# An antibody Fv against a DUF2283 domain-containing protein

The target was a DUF2283 domain-containing protein from the TACK group.

Target sequence: MPVEFHVKYDKSVDALYIRLRDGRIVESDEVTPGIIVDFNENNEVIGIEILQVSKRKLDLLKLLMEGPEALVAIA

Starting Fv, numbered sequentially along each chain: VH: QVQLVQSGAEVKKPGASVKVSCKASGYIFALYNINWMRQAPGQGLEWMGWINPESGDTKYADKFQGRVTFTLDTSISTAYMELSRLRSDDTAVYYCARDSRYRDELPYWGQGTLVTVSS VL: DVVMTQSPLSLPVTLGQPASISCRSSQSLLDSDGFNLLHWYLQKPGQSPQLLIYKASKRKSGVPDRFSGSGSGTDFTLKISRVEAEDVGVYYCMQSVEEPYTFGQGTKLEIK

A model of the two together, with the target as the first chain:
Amino acid sequence: MPVEFHVKYDKSVDALYIRLRDGRIVESDEVTPGIIVDFNENNEVIGIEILQVSKRKLDLLKLLMEGPEALVAIA
Amino acid sequence: QVQLVQSGAEVKKPGASVKVSCKASGYIFALYNINWMRQAPGQGLEWMGWINPESGDTKYADKFQGRVTFTLDTSISTAYMELSRLRSDDTAVYYCARDSRYRDELPYWGQGTLVTVSS
Amino acid sequence: DVVMTQSPLSLPVTLGQPASISCRSSQSLLDSDGFNLLHWYLQKPGQSPQLLIYKASKRKSGVPDRFSGSGSGTDFTLKISRVEAEDVGVYYCMQSVEEPYTFGQGTKLEIK
């Protein structure tokens, strides 16, 4: 099955939000400075907020191939 | 860097109104509520309520219901708190703070705005 | 409204020694998801409050590990394992389980 992410980039504040799945957020945690992860009750990632995203060396191919959970695991 | 910058100190007479601004930067403004607190000189902290920038929904603590109004200008990522019919016991430092996505802790605070109400 | 009671209200401590602050609530702070919605803040002299501990025991990013929180339900404790000069200020607990959100009276930590 294809993987689908919902992405919002706000240029005015240089922040990116990636939504991985539907569900209720019960916890948010800044796992590394400028990377905030939203979790559901099963400790699964709902979404990821990345601040100062233009100043980071994000690997778009790695993100597409491995999914955004790889970004959280590095944290 | 997440930052909340508030407007400067105000001196008001009883019966007047005051409007304090809180400009947010460094994050997607619509994702988080802005909460308002105050602290009278030498006293503890008191929660006044919150506003949701995505929906425009507000919650006001009962003590302030009818006297306080929270508004937004989302084009400049700014929240406002207006307190009317000021009394001398409204003299306090007023703070804005951003919640978390779960809306249950306040990780980022503005620098505070002193409002002095004196005759 | 949920009443938050801190003790002590004044806490003189020798540099390098441990410190402990208690916060008690008039009702349970457990939410429907099983989290204790109790948070600890430090207000250093002349500054706004800064978050130290959220959800009773979780340390905010960048907060030194000498700060720890514990407790559940109605009884909570903030501990500082070794007090440093930069720890001076007023400590507040806050609950966010029920509106209006309420704060303890504050605990003033001073170096003696």
């Amino acid at each position: 099955m294809p993987v689908e992410f919902h992405v919002k980039y706000d240029k005015s504040v240089d922040a990116l939000y990636i939504r991985l799945r539907d569900g209720r957020i019960v916890e948010s945690d800044e796992v590394t400075p400028g990377i905030i992860v939203d979790f559901n009750e099963n400790n699964e990632v709902i979404g990821i907020e990345i601040l100062q995203v233009s100043k980071r060396k994000l690997d778009l191919l790695k993100l597409l191939m491995e999914g955004p959970e790889a970004l959280v695991a590095i944290a | 860097q997440v930052q909340l910058v508030q407007s400067g100190a105000e001196v008001k007479k009883p019966g007047a109104s005051v409007k304090v601004s809180c400009k947010a930067s460094g994050y997607i403004f619509a994702l988080y509520n802005i909460n308002w607190m105050r602290q009278a000189p030498g006293q503890g902290l008191e929660w006044m309520g919150w506003i949701n920038p995505e929906s425009g929904d507000t919650k006001y603590a009962d003590k302030f219901q009818g006297r306080v109004t929270f508004t937004l200008d989302t084009s400049i990522s700014t929240a406002y708190m207006e307190l009317s019919r000021l009394r001398s016991d409204d003299t306090a430092v007023y703070y804005c703070a951003r919640d978390s996505r779960y809306r249950d802790e306040l990780p980022y605070w503005g620098q505070g705005t002193l409002v002095t109400v004196s005759s | 409204d949920v009443v938050m009671t801190q003790s002590p209200l004044s806490l003189p401590v020798t540099l390098g020694q441990p410190a402990s602050i208690s916060c008690r609530s008039s009702q349970s702070l457990l939410d429907s998801d099983g989290f204790n919605l109790l948070h600890w803040y430090l207000q250093k002299p002349g500054q706004s409050p800064q978050l130290l501990i959220y959800k009773a025991s979780k340390r905010k990013s960048g907060v030194p590990d000498r700060f720890s929180g514990s407790g559940s339900g109605t009884d909570f404790t903030l501990k500082i394992s070794r007090v440093e000069a930069e720890d001076v200020g007023v400590y507040y607990c806050m609950q966010s389980v029920e509106e209006p959100y309420t704060f303890g009276q504050g605990t003033k930590l001073e170096i003696k």

All structures and binding outcomes here are predictions, untested by experiment.

## Round 1: heavy-chain S100R

With heavy-chain S100R, predicted binding came out stronger than for the starting design, which could not be placed reliably on the target. The new arginine in CDR-H3 lay against target Ser28 and hydrogen-bonded to its backbone, probably reaching a surface too distant for serine. This variant became the parent, the best design so far and the basis for further swaps.

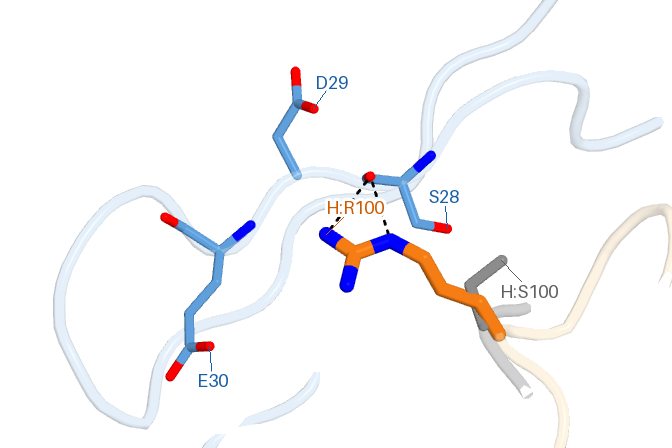
Heavy-chain S100R near target Ser28, Asp29 and Glu30, with the old side chain gray, the new one orange and target residues blue. Each close-up shows one of several predicted models, with close polar atoms joined by dashes; some don't hold up in repeat predictions, and the text doesn't count them.

## Round 2: heavy-chain R103G/light-chain K60A

Heavy-chain R103G/light-chain K60A was evaluated for its effect on binding, and the prediction was unfavorable. Heavy-chain Arg103 in CDR-H3 had sat near the like-charged target Arg24, while light-chain Lys60 in CDR-L2 had no consistent partner. Despite removing a possible repulsion, the pair left the binding position uncertain, which these contacts did not explain. The parent was kept.

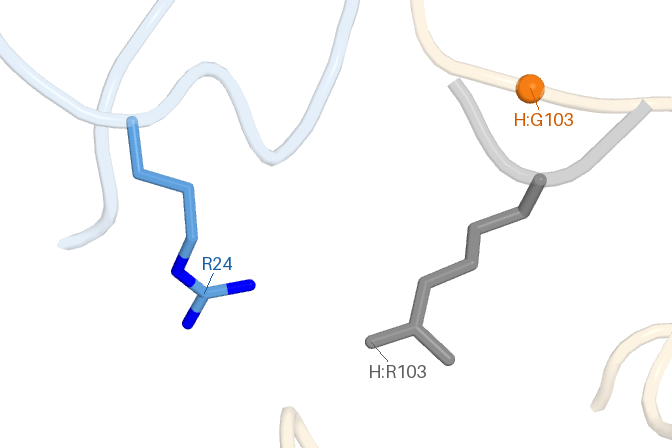
Heavy-chain R103G beside target Arg24.

## Round 3: heavy-chain R101H

The binder with heavy-chain R101H was predicted to roughly match the parent. In CDR-H3, Arg101 had rested against target Tyr17, Ile25 and Asp38 and formed salt bridges with Asp38 and Glu49. The shorter, mostly neutral histidine kept only the Ile25 contact, and heavy-chain Arg100 lost its hydrogen bond to target Ser28. Why these losses cost so little was unclear. The swap was not adopted.

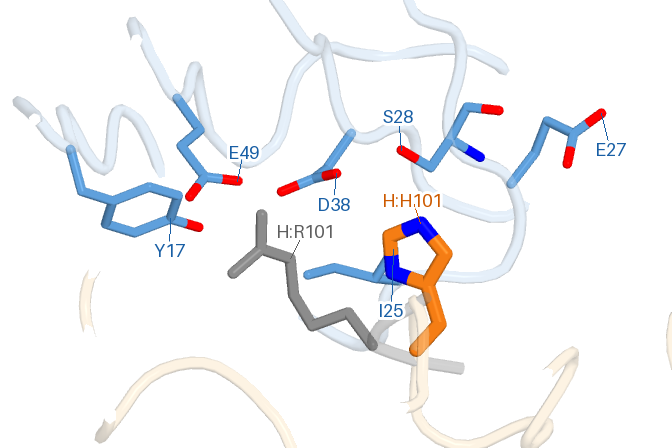
Heavy-chain R101H among target Tyr17, Ile25, Asp38 and Glu49.

## Round 4: heavy-chain R100G

With heavy-chain R100G, computed binding came out weaker than for the parent. Glycine removed the side chain that had engaged target Ser28, and the Fv no longer had a well-defined placement. As with the original serine, this suggested that a small residue could not anchor the loop here. Arg100 stayed.

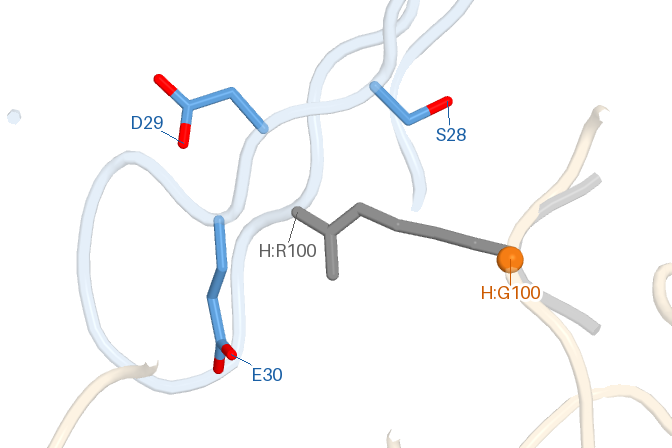
Heavy-chain R100G near target Ser28, Asp29 and Glu30.

## Round 5: heavy-chain Y32H/light-chain S61N

For heavy-chain Y32H/light-chain S61N, the predicted effect on binding was favorable. In CDR-H1, histidine preserved the tyrosine's hydrogen bond and packing with target Glu49. In CDR-L2, asparagine met target Pro33, whereas serine had lacked a steady partner.

Elsewhere, light-chain Phe35 gained contact with target Glu27, and light-chain Lys58 formed a salt bridge with target Asp29. Heavy-chain Ile28 left target Tyr17, and light-chain Lys55 lost its hydrogen bond to the backbone of target Val26. Neither swap could be credited alone, and both were carried forward.

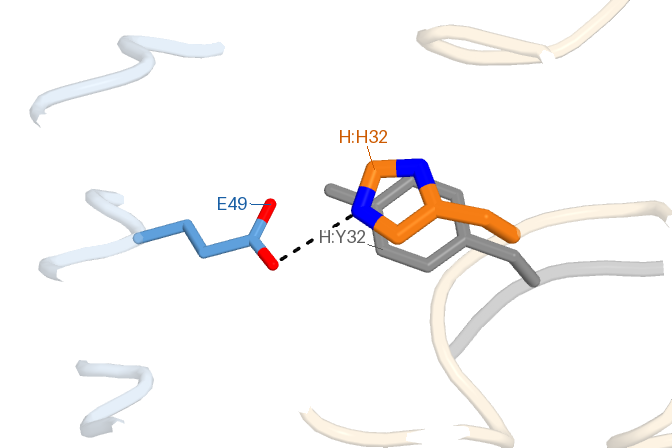
Heavy-chain Y32H beside target Glu49.

## Round 6: heavy-chain G26A

The binder with heavy-chain G26A was about level with the parent in predicted binding. Glycine and alanine at this CDR-H1 position both merely grazed target Val13 and Leu51, so the added methyl group apparently found little to grip. Light-chain Lys55 regained its hydrogen bond to target Val26, but the parent stood.

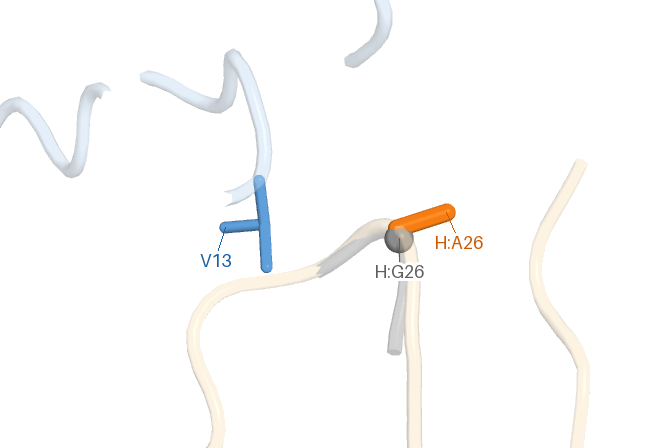
Heavy-chain G26A beside target Val13.

## Round 7: heavy-chain A30D/E105K

With heavy-chain A30D/E105K, modelled binding came out stronger than for the parent. Neither old residue had engaged the target consistently. Asp30 in CDR-H1 now formed a salt bridge with target Lys8, and Lys105 in CDR-H3 hydrogen-bonded to the backbone of target Ser28. The charge reversal plausibly suited that strand, where Glu27, Asp29 and Glu30 surround the serine.

Heavy-chain Ile28 returned to target Tyr17 and gained a backbone hydrogen bond to target Glu49. Heavy-chain Arg100 also hydrogen-bonded to Tyr17, while neighboring Arg101 lost its salt bridge with target Asp38. Both swaps entered the parent, their separate contributions unknown.

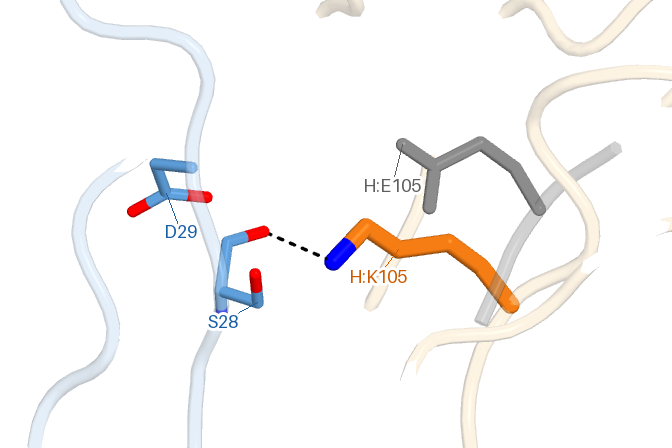
Heavy-chain E105K near target Ser28 and Asp29.

## Round 8: heavy-chain H32Y

The reversion heavy-chain H32Y was evaluated, and the binding prediction was favorable. In this parent, histidine offered target Glu49 only a hydrogen bond. Tyrosine made that bond and also lay against the glutamate, so its larger ring probably filled the site better. Tyr32 was retained, along with light-chain Asn61 from round 5.

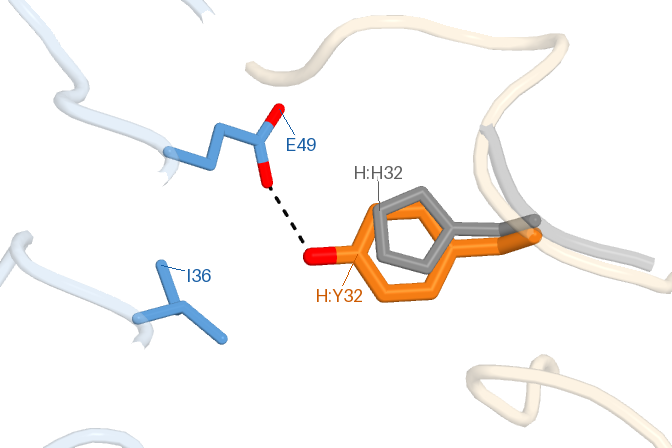
Heavy-chain H32Y near target Ile36 and Glu49.

## Round 9: heavy-chain Y27I/light-chain Y54T

The binder with heavy-chain Y27I/light-chain Y54T was predicted to underperform the parent by a wide margin. Tyr27 in CDR-H1 had only brushed target Val13, Ala15, Glu49 and Leu51, whereas Tyr54 in the light-chain framework had both pressed against and hydrogen-bonded to target Asp29. Without the two rings, no reliable complex emerged. Losing the hold on Asp29 was a plausible cause, though Tyr27 might also have supported its own loop. Both swaps were dropped.

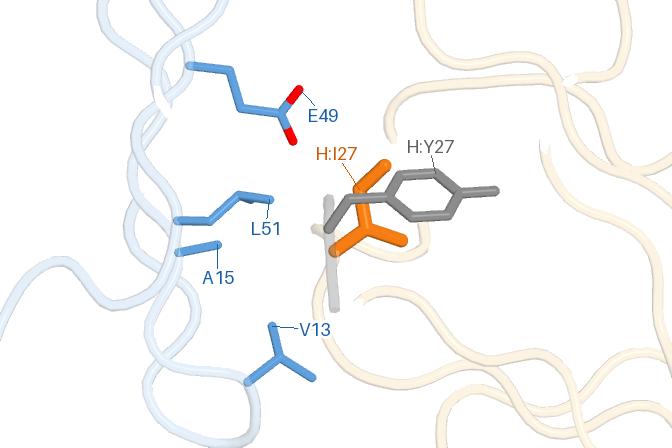
Heavy-chain Y27I near target Val13, Ala15, Glu49 and Leu51.

## Round 10: light-chain K58R

With light-chain K58R, predicted binding came out about equal to the parent's. The CDR-L2 lysine's salt bridge with target Glu27 gave way to a glancing arginine contact. Light-chain Tyr54 meanwhile settled against that glutamate, perhaps compensating. The parent kept its lysine.

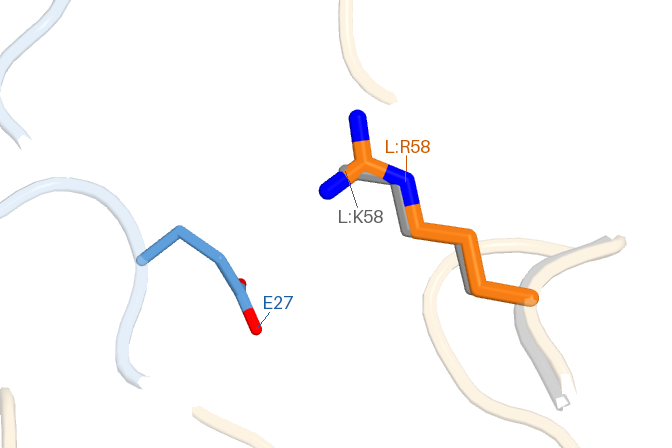
Light-chain K58R beside target Glu27.

## Round 11: heavy-chain D30A/R100S

For heavy-chain D30A/R100S, the computed effect on binding was strongly unfavorable. Alanine gave up the salt bridge with target Lys8. Heavy-chain Arg100, although near the like-charged target Arg19, had by now stretched across target Ile25, Ser28 and Asp38, with a hydrogen bond to Tyr17 and a salt bridge to Asp38. Serine scarcely reached Ser28. Heavy-chain Arg101 took up contacts with target Tyr17 and Asp38, including the salt bridge, but apparently could not offset the combined losses. The parent was unchanged.

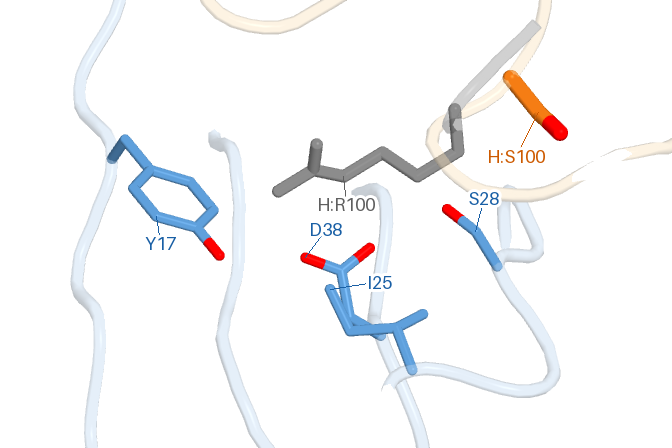
Heavy-chain R100S among target Tyr17, Ile25, Ser28 and Asp38.

## Round 12: heavy-chain I28F/R100G

The binder with heavy-chain I28F/R100G was predicted to fall far short of the parent. In CDR-H1, phenylalanine kept isoleucine's contacts with target Ala15, Leu16 and Tyr17 and spread onto Lys8, Tyr9 and Asp10, but lost the backbone hydrogen bond to Glu49. Heavy-chain Leu31 also lost its packing with that glutamate.

Heavy-chain Gly100 only skimmed target Ser28, and heavy-chain Arg101 instead engaged target Tyr17 and Ser28, close to the positive Arg19. Round 4 made glycine a likely contributor, while phenylalanine's own effect remained unknown. Neither swap was kept.

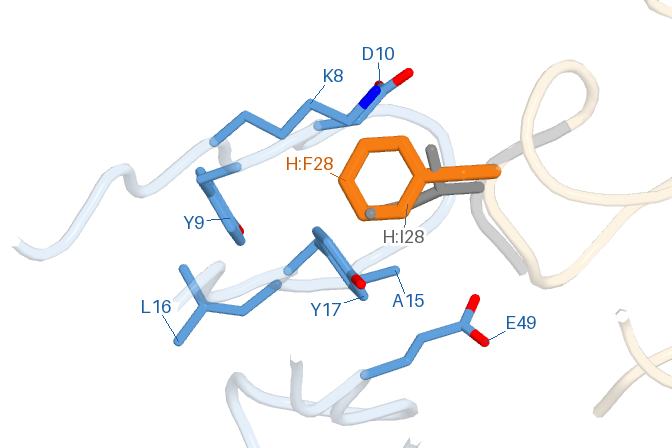
Heavy-chain I28F near target Lys8, Tyr9, Asp10, Ala15, Leu16, Tyr17 and Glu49.

## Round 13: light-chain F35Y

With light-chain F35Y, modelled binding came out much the same as for the parent. Phenylalanine in CDR-L1 had rested on target Val26, and the more polar tyrosine touched it only lightly. Either ring seemed tolerable, and the parent retained phenylalanine.

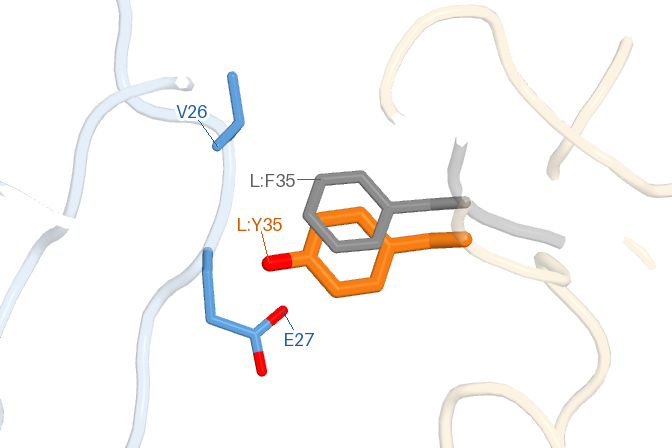
Light-chain F35Y near target Val26 and Glu27.

## Round 14: heavy-chain L31R/light-chain F35N

Heavy-chain L31R/light-chain F35N was assessed for binding, and the prediction was strongly unfavorable. Leu31 in CDR-H1 had nestled against target Tyr17 and Glu49, and light-chain Phe35 against target Val26. With both nonpolar side chains replaced by polar ones, the Fv could not be positioned reliably. Lost hydrophobic packing was a reasonable explanation, though neither swap was isolated. Both were discarded.

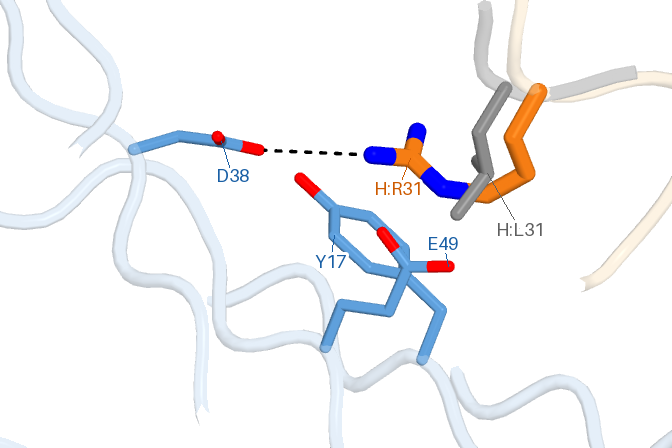
Heavy-chain L31R near target Tyr17, Asp38 and Glu49.

## Round 15: heavy-chain Y27F/light-chain Y54T

The binder with heavy-chain Y27F/light-chain Y54T greatly underperformed the parent in predicted binding. Heavy-chain Phe27 preserved the tyrosine's faint contacts, but light-chain Thr54 lost the hold on target Asp29. Heavy-chain Arg100 also lost its packing with target Asp38, while target Val26 lost its packing with light-chain Phe35 and its hydrogen bond from light-chain Lys55. Shared with round 9, Y54T was the likelier cause, although it was never tested alone. The parent stood.

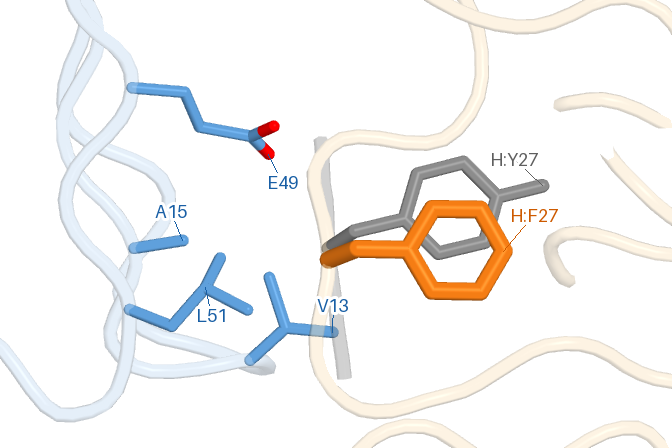
Heavy-chain Y27F near target Val13, Ala15, Glu49 and Leu51.

## The final design and what the target favors

The best design came from round 8 and carried heavy-chain A30D/S100R/E105K and light-chain S61N. Its predicted binding was far better than the start's, with a confidently modelled interface.

Final sequence: VH: QVQLVQSGAEVKKPGASVKVSCKASGYIFDLYNINWMRQAPGQGLEWMGWINPESGDTKYADKFQGRVTFTLDTSISTAYMELSRLRSDDTAVYYCARDRRYRDKLPYWGQGTLVTVSS VL: DVVMTQSPLSLPVTLGQPASISCRSSQSLLDSDGFNLLHWYLQKPGQSPQLLIYKASKRKNGVPDRFSGSGSGTDFTLKISRVEAEDVGVYYCMQSVEEPYTFGQGTKLEIK

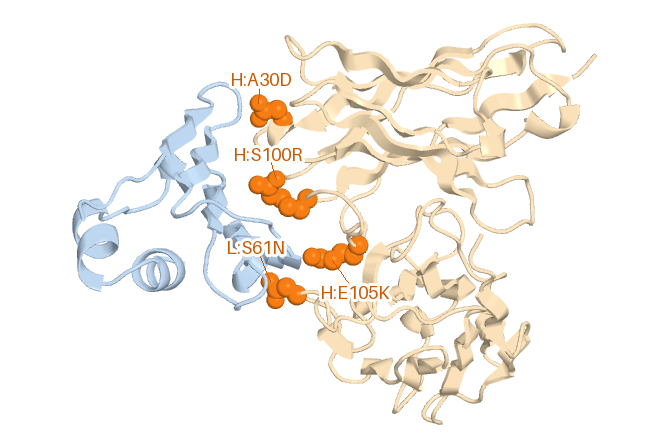
The final complex, with the target pale blue, the binder pale orange and side chains that differ from the start as orange spheres.

The predictions favored positive charges and hydrogen-bond donors along the target's acidic strand from Val26 to Glu30. Heavy-chain Arg100 had the clearest support, linking that strand to target Tyr17 and Asp38. Heavy-chain Lys105 and light-chain Tyr54 held target Asp29, light-chain Lys55 and Lys58 paired with target Glu27, and heavy-chain Tyr108 hydrogen-bonded to target Glu30. Acidic partners met the target's basic residues: heavy-chain Asp30 for Lys8 and light-chain Asp33 for Arg24.

Around target Tyr17 and Glu49, the favored design used nonpolar heavy-chain Ile28 and Leu31, with tyrosine preferred over histidine at heavy-chain position 32. An aromatic ring at light-chain position 35 suited target Val26. Heavy-chain positions 26 and 101 and light-chain position 58 tolerated the swaps tried.

The predictions argued most directly against a small residue at heavy-chain position 100. On the less certain evidence of paired swaps, they also discouraged shortening light-chain Tyr54, making heavy-chain Leu31 and light-chain Phe35 polar together, and combining heavy-chain R103G with light-chain K60A.